Q: How does this starting nanobody sit on its target, a DNA-binding XRE family transcriptional regulator from Eubacteriales?

Target: MNSNQWESVMSHKLKQDVSIGGNLKRLRLKAGYTQEEVAAKLQTMGLAVSREMLSQMEQGKYSIRISVLAALRTLYKTNFEDFFAGL

Nanobody: QVQLQESGGGLVAAGGSLRLSCAASGNTSIILITGWYRQAPGKERELVASIFSFGLAFYADSVKGRFTISRDNAKNTVYLAMASLKPEDTAVYYCAAALELVGGRIGSDPSDYDYWGQGTQVTVSS

Predicted starting complex, target first:
């Protein structure tokens, strides 16, 4: 075991810990929406995002495409940089 | 599908500058992140810089202040301007594009990228 193996483990944890999921939750709550309301609005915009998928995104357990991120920016009345605040 | 083509590599003296280009074609509207990776002989491929389609950019610590990543939306092209080049910057440089934030992370893992260019050699002589 050498320092490179420790650095690899540390890198992986840092990447996982730098998820935007917490910012997604914070911005949703600031906008005053439940997860169900957001999922419904995304679906009216043609995006197949369920409440469960949104919950997983907020936990850093689901992948996020540009179409969803752009829709959330519009819905939450924010800018893209806010999704990455503190990261 | 997306195709990526790198250009601008070559031989340059230490302290010199180069600008790499990554031209994207195909269904480019779905690209979320474009990144530059490099791989030196005997080493693993490492992230150099990445840029979101909306303009936010990130850099490896080893290149901050020397390299600048930028986009030209009209040309669907991402550039890596490299200044103050050092022999340790010698590598094959790869352009890569990702369609999503895997796990919501600002990922540097090459497996998170969906499309790759063929690579361009950058050699910095001492």
């Amino acid at each position: 075991m050498n320092s490179n193996q420790w650095e690899s483990v540390m890198s992986h944890k840092l990447k996982q810990d730098v998820s935007i999921g917490g910012n997604l939750k914070r911005l949703r709550l600031k906008a005053g929406y439940t997860q169900e309301e957001v999922a419904a609005k995304l679906q009216t915009m043609g995006l197949a995002v369920s409440r469960e998928m949104l919950s997983q995104m907020e936990q850093g357990k689901y992948s996020i495409r540009i179409s969803v991120l752009a829709a959330l920016r519009t819905l939450y009345k924010t800018n893209f940089e806010d999704f990455f605040a503190g990261l | 599908q997306v195709q990526l083509q790198e250009s601008g590599g070559g031989l340059v003296a230490a302290g010199g500058s180069l600008r790499l280009s990554c031209a994207a074609s195909g269904n480019t509207s779905i690209i979320l992140i474009t990144g530059w990776y490099r791989q030196a002989p005997g080493k693993e491929r490492e992230l150099v810089a990445s840029i979101f389609s909306f303009g936010l950019a990130f850099y490896a610590d080893s290149v901050k202040g020397r390299f600048t990543i930028s986009r030209d939306n009209a040309k669907n092209t991402v550039y890596l301007a490299m200044a103050s080049l050092k022999p340790e910057d010698t590598a094959v440089y790869y352009c890569a594009a990702a369609l999503e934030l895997v796990g919501g992370r600002i990922g540097s893992d090459p497996s998170d990228y969906d499309y790759w260019g063929q690579g361009t050699q950058v050699t910095v002589s001492s």

A: The structures and outcomes here are all computed predictions, not measurements. Numbering runs sequentially along each chain.

In the binder's CDR1, Leu32 rests on target Ile66. In CDR2, Phe52, Phe54 and Leu56 gather around target Phe84, with Phe54 also reaching Leu69 and Phe80. In CDR3, Glu100 forms a salt bridge with target Arg65, while Leu101 lies against Ile20 and Phe84. The backbones of Leu101, Gly103 and Gly104 hydrogen-bond to the target, Arg105 meets its Ser19, and Ile106 touches its Phe84 and Leu87.

Q: What does the swap Phe52→Leu in CDR2 do to binding?

A: It is favourable: predicted binding improves. Leucine keeps the contact with target Phe84 using less bulk. The pose shifts, bringing binder Arg105 against target Asp17 and taking binder Ile106 off Leu87. The smaller hydrophobic side chain may let the loops settle better. This candidate becomes the running best.

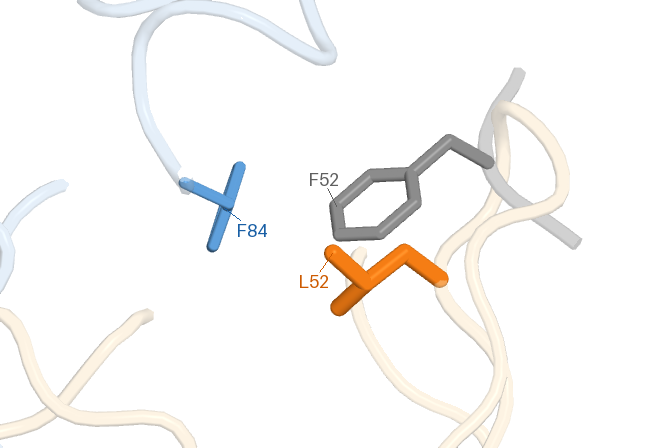
Phe52→Leu beside target Phe84, with the old side chain gray, the new one orange and target residues blue. Each close-up shows one of several predicted models, with close polar atoms joined by dashes; a bond that most other predictions lack is treated as absent in the text.

Q: Is Gly104→Pro in CDR3 tighter or looser than the running best?

A: Far looser in the prediction, so glycine stays. Its backbone hydrogen bond to target Ile20 gives way to a simple contact with Ser19. The binder moves, losing the bond from Gly103 to target Ser19 and the contacts of Arg105 with Asp17 and Val18. Proline lacks an amide hydrogen and restricts the backbone, both plausible handicaps here.

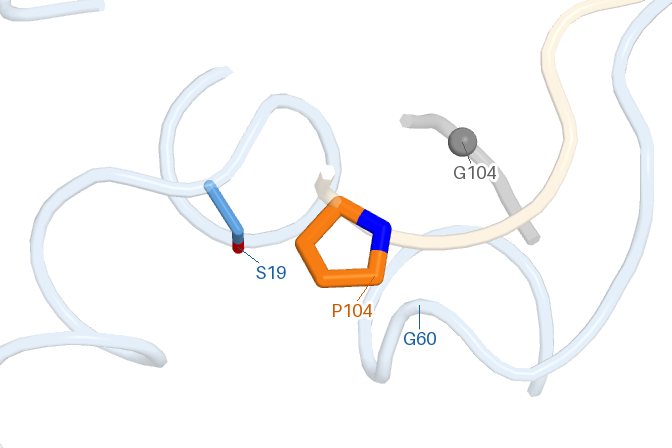
Gly104→Pro near target Ser19 and Gly60, with the old binder laid onto the new pose.

Q: How would affinity compare with only Ile106→Phe, further along CDR3?

A: It is predicted to be lower, and the swap is dropped. Phenylalanine still meets target Phe84, but the backbone hydrogen bond that Ile106 makes with target Gln16 in the running best disappears. The ring may be too bulky to allow both.

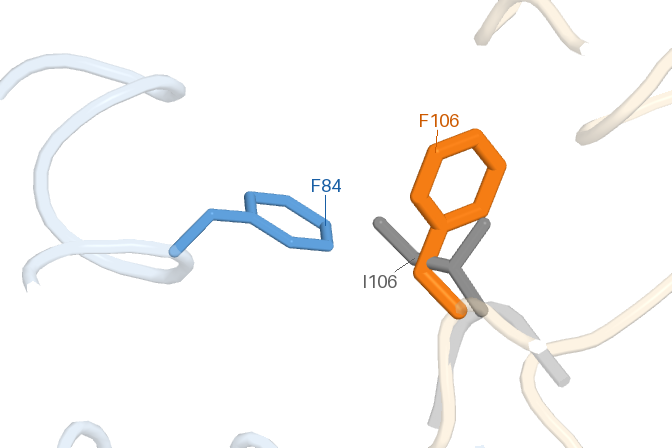
Ile106→Phe beside target Phe84, with the old binder laid onto the new pose.

Q: What is the effect of Arg105→His next door?

A: Unfavourable: modelled binding suffers, so arginine remains. Arginine lies along target Asp17, Val18 and Ser19. In a shifted pose, histidine keeps the latter two and hydrogen-bonds to the Ser19 backbone, but no longer reaches Asp17. An added hydrogen bond does not guarantee a better interface.

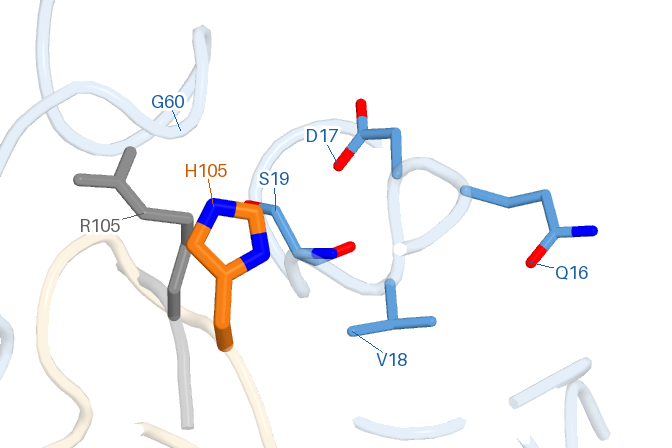
Arg105→His with target Gln16 through Ser19 and Gly60.

Q: Does Leu52→Gly tighten or loosen binding?

A: It is predicted to loosen it greatly, and Leu52 stays. The candidate has no reliable placement on the target, so its contacts cannot be read. Glycine removes the side chain that touches target Phe84 and may also make CDR2 too flexible.

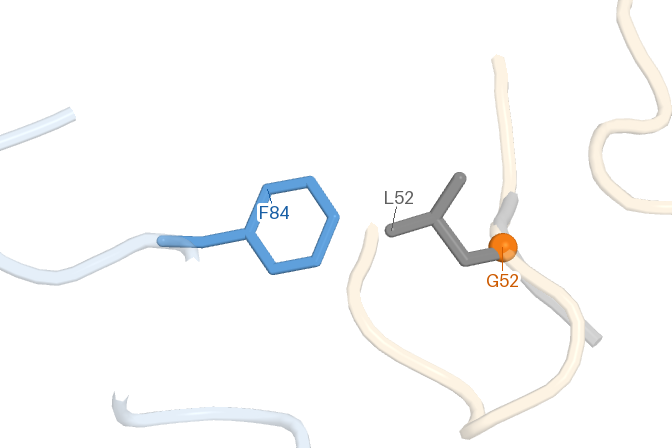
Leu52→Gly beside target Phe84, with the variant laid onto the earlier design's pose.

Q: Suppose the only difference is Tyr59→His in CDR2. How does affinity compare?

A: Computed affinity is roughly unchanged. Tyrosine only grazes target Gln16, and histidine makes no consistent contact, so this position seems peripheral. The running best keeps Tyr59.

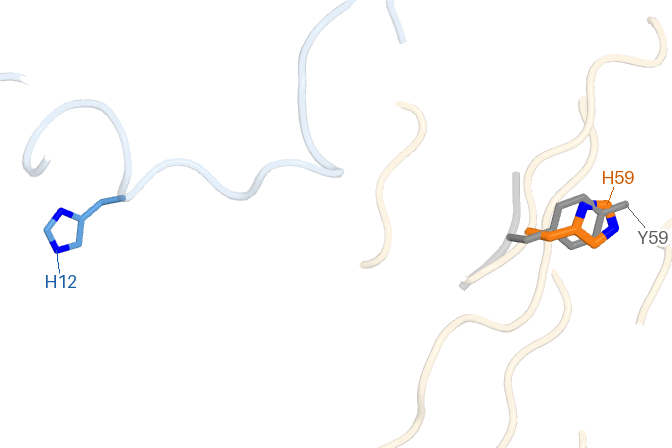
Tyr59→His with target His12.

Q: How does Phe54→Lys, in the same loop, affect binding?

A: Predicted binding suffers badly, so Phe54 is retained. Its ring sits against target Phe80 and Phe84, whereas the lysine candidate yields no trustworthy pose. A charged group is probably costly to bury against two aromatic rings.

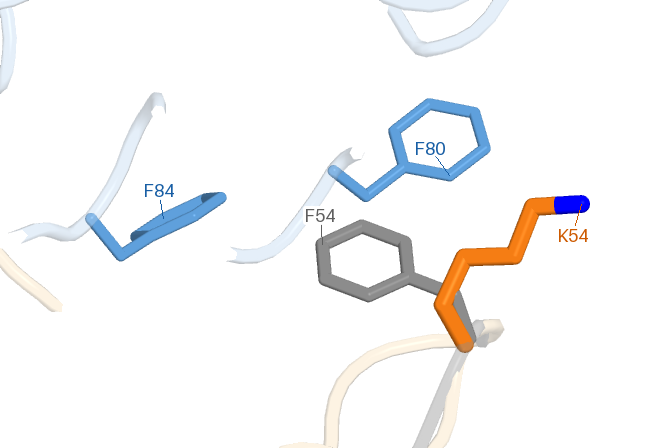
Phe54→Lys beside target Phe80 and Phe84, with the variant laid onto the earlier design's pose.

Q: Is the Arg105→Asp candidate a tighter or a looser binder?

A: Much looser, as modelled, and it is set aside. The contacts with target Asp17, Val18 and Ser19 vanish, leaving only a glancing touch on His12. The pose changes, and binder Gly103 loses its bond to Ser19. Aspartate may be too short to lie along this stretch, and its charge may sit poorly near Asp17.

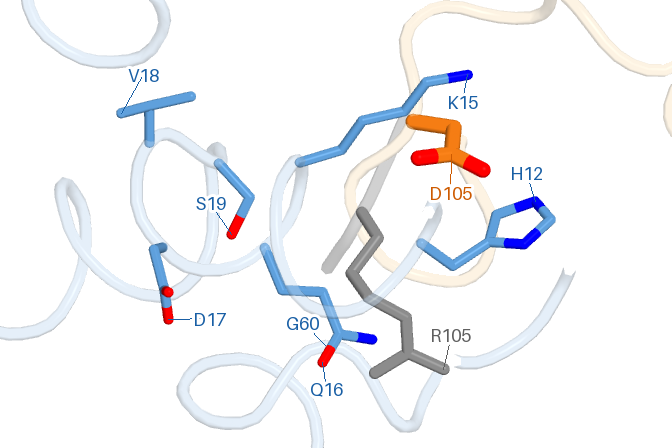
Arg105→Asp with target His12, Lys15 through Ser19 and Gly60.

Q: Where would Gly104→Arg leave affinity?

A: Far below the running best, by prediction, so Gly104 stays. Like proline, arginine touches target Ser19 but loses the backbone bond to Ile20, and binder Gly103 loses its bond to Ser19. The shifted pose adds contacts from binder Phe58 to target Leu87 and binder Val102 to target Ser63, without making up the loss. Such different replacements faring alike suggests the turn needs glycine's small size or backbone freedom.

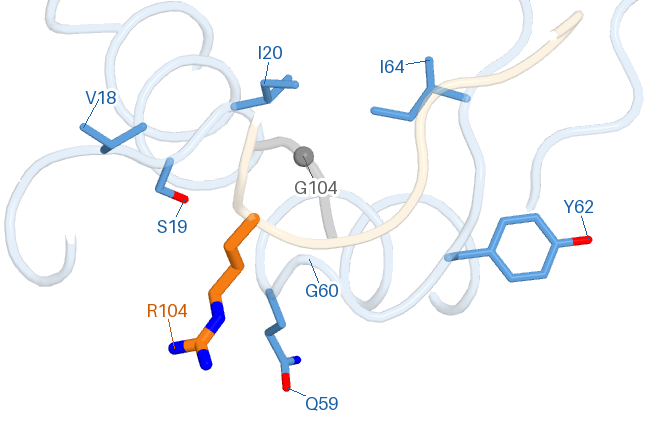
Gly104→Arg among target residues including Val18, Ser19, Ile20 and Gly60.

Q: What does Arg105→Tyr do to binding?

A: The predicted effect is unfavourable, and arginine is kept. Tyrosine touches the same target residues, Asp17, Val18 and Ser19, so the contacts do not explain the decline.

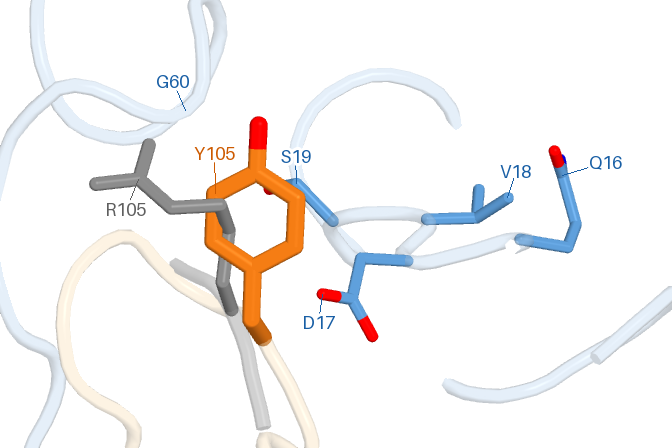
Arg105→Tyr with target Gln16 through Ser19 and Gly60.

Q: Is binding tighter or looser with Ile106→Val?

A: Tighter, the prediction says. Valine preserves the backbone bond to target Gln16 and the contact with Phe84, and also nestles against Gln16. Being one carbon smaller may let the loop sit closer, which fits the setback with bulky phenylalanine. Val106 joins Leu52 in the running best.

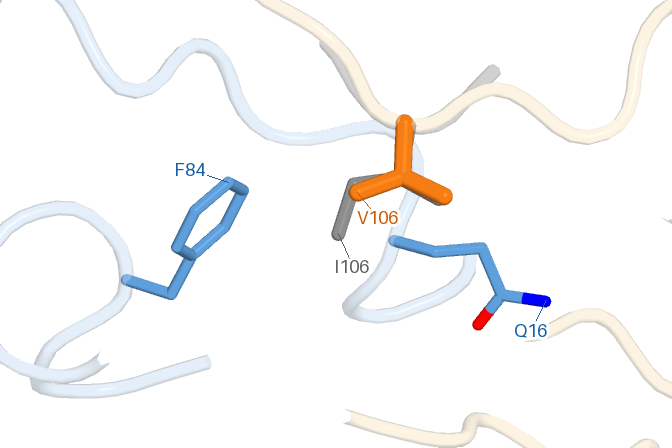
Ile106→Val with target Gln16 and Phe84.

Q: Imagine adding Ser53→Phe in CDR2. How does affinity compare?

A: Expected affinity is higher, and Phe53 is carried forward. Serine hardly reaches target Ile66, while phenylalanine lies against both Ile66 and Phe80. Binder Phe54 gains a contact with target Glu81, and binder Leu32 trades Leu69 for Arg65. The ring probably covers hydrophobic surface that a small polar side chain leaves open.

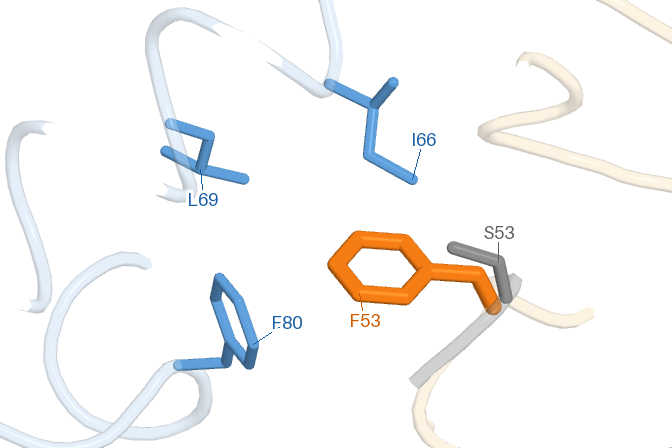
Ser53→Phe with target Ile66, Leu69 and Phe80.

Q: What is the effect of Leu101→Val in CDR3?

A: Strongly unfavourable for predicted binding, so Leu101 stays. Leucine fits against target Ile20, Ile64 and Phe84. Valine keeps only the Ile20 contact and the backbone bond to Ile64. Further along the binder, Gly103 and Gly104 lose their bonds to target Ser19 and Ile20, and Arg105 comes off Ser19. Leucine appears to seat this whole stretch of the loop.

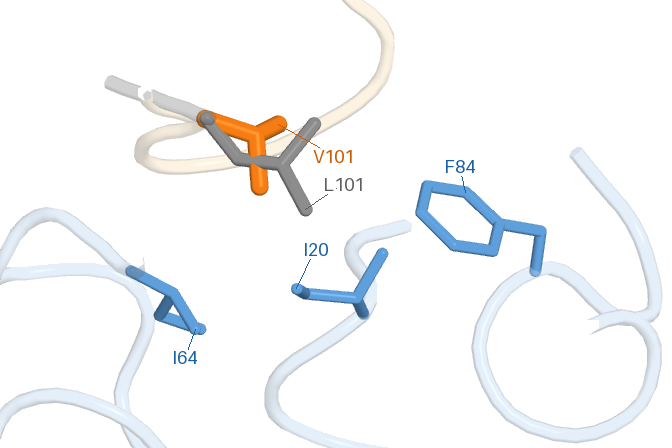
Leu101→Val with target Ile20, Ile64 and Phe84.

Q: Does the neighbouring Glu100→Leu bind more tightly or more loosely?

A: Neither; modelled affinity about matches the running best, which keeps Glu100. Leucine gives up the hydrogen bond to target Ser63 and the salt bridge with Arg65, yet still rests on both residues. Those polar interactions may bring little net benefit, perhaps because water competes for them.

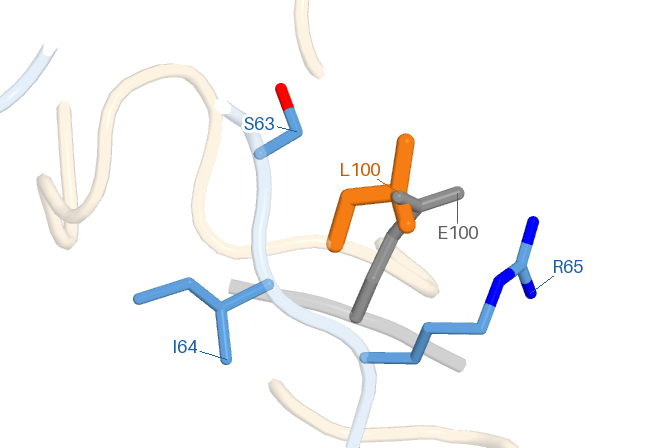
Glu100→Leu with target Ser63, Ile64 and Arg65.

Q: How would affinity compare with Arg105→Glu?

A: It is predicted to be comparable, and Arg105 remains. In the current running best, arginine touches target Val18 and Ser19. Glutamate keeps both contacts despite bringing its negative charge near Asp17. A long, flexible side chain may therefore matter more than charge, though the histidine, aspartate and tyrosine results come from an earlier running best.

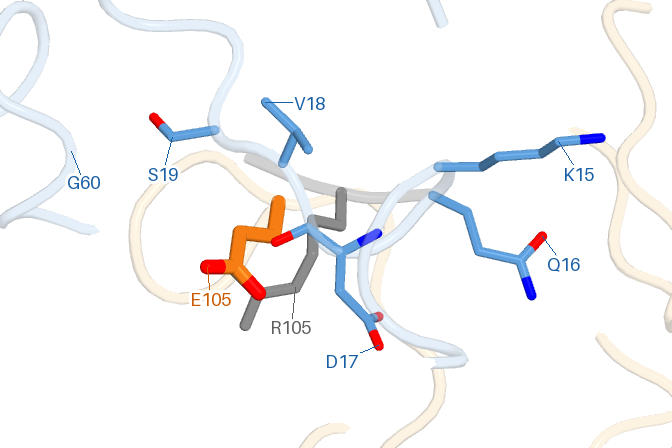
Arg105→Glu with target Lys15 through Ser19 and Gly60.

Q: How does Leu101→Ile affect binding?

A: Computed binding suffers, so leucine is retained. Isoleucine holds on to target Ile20 and Phe84 and keeps the backbone bond to Ile64, but no longer packs against that residue. As with valine, binder Gly103 and Gly104 lose their hydrogen bonds and Arg105 leaves target Ser19. Both replacements branch next to the backbone, which may unsettle the loop; keeping Phe84 could explain isoleucine's smaller penalty.

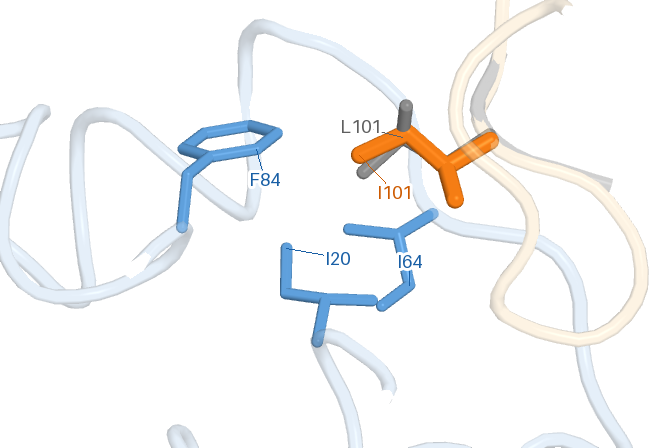
Leu101→Ile with target Ile20, Ile64 and Phe84.

Q: Which design is best overall?

A: The one carrying Phe52→Leu/Ser53→Phe/Ile106→Val. It is predicted to bind far better than the start, with a confidently modelled interface.

Its sequence: QVQLQESGGGLVAAGGSLRLSCAASGNTSIILITGWYRQAPGKERELVASILFFGLAFYADSVKGRFTISRDNAKNTVYLAMASLKPEDTAVYYCAAALELVGGRVGSDPSDYDYWGQGTQVTVSS

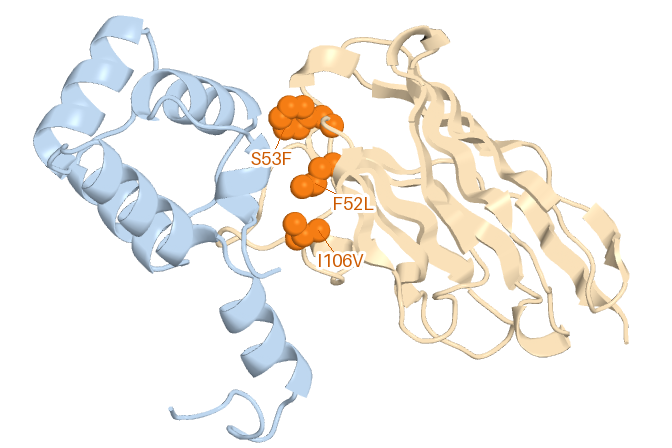
The whole final complex, with the target pale blue, the binder pale orange and the side chains from Phe52→Leu/Ser53→Phe/Ile106→Val as orange spheres.

Q: What does this target want from a binder?

A: The predictions favour hydrophobic cover for target Ile66, Phe80 and Phe84. The binder supplies it with a medium-sized leucine at 52 and aromatic rings at 53 and 54, flanked by Leu32 and Leu56.

They also favour a CDR3 that keeps its backbone hydrogen bonds to target Ser19, Ile20 and Ile64. That points to leucine at binder position 101 and glycine at 104, with a long, flexible side chain at 105 and a compact valine at 106. Histidine at 59 and leucine at 100 are tolerated.

On the binder, the predictions argue against removing the side chain at 52, putting lysine at 54, branching next to the backbone at 101, replacing Gly104, using a ring or a short acid at 105, and adding bulk at 106.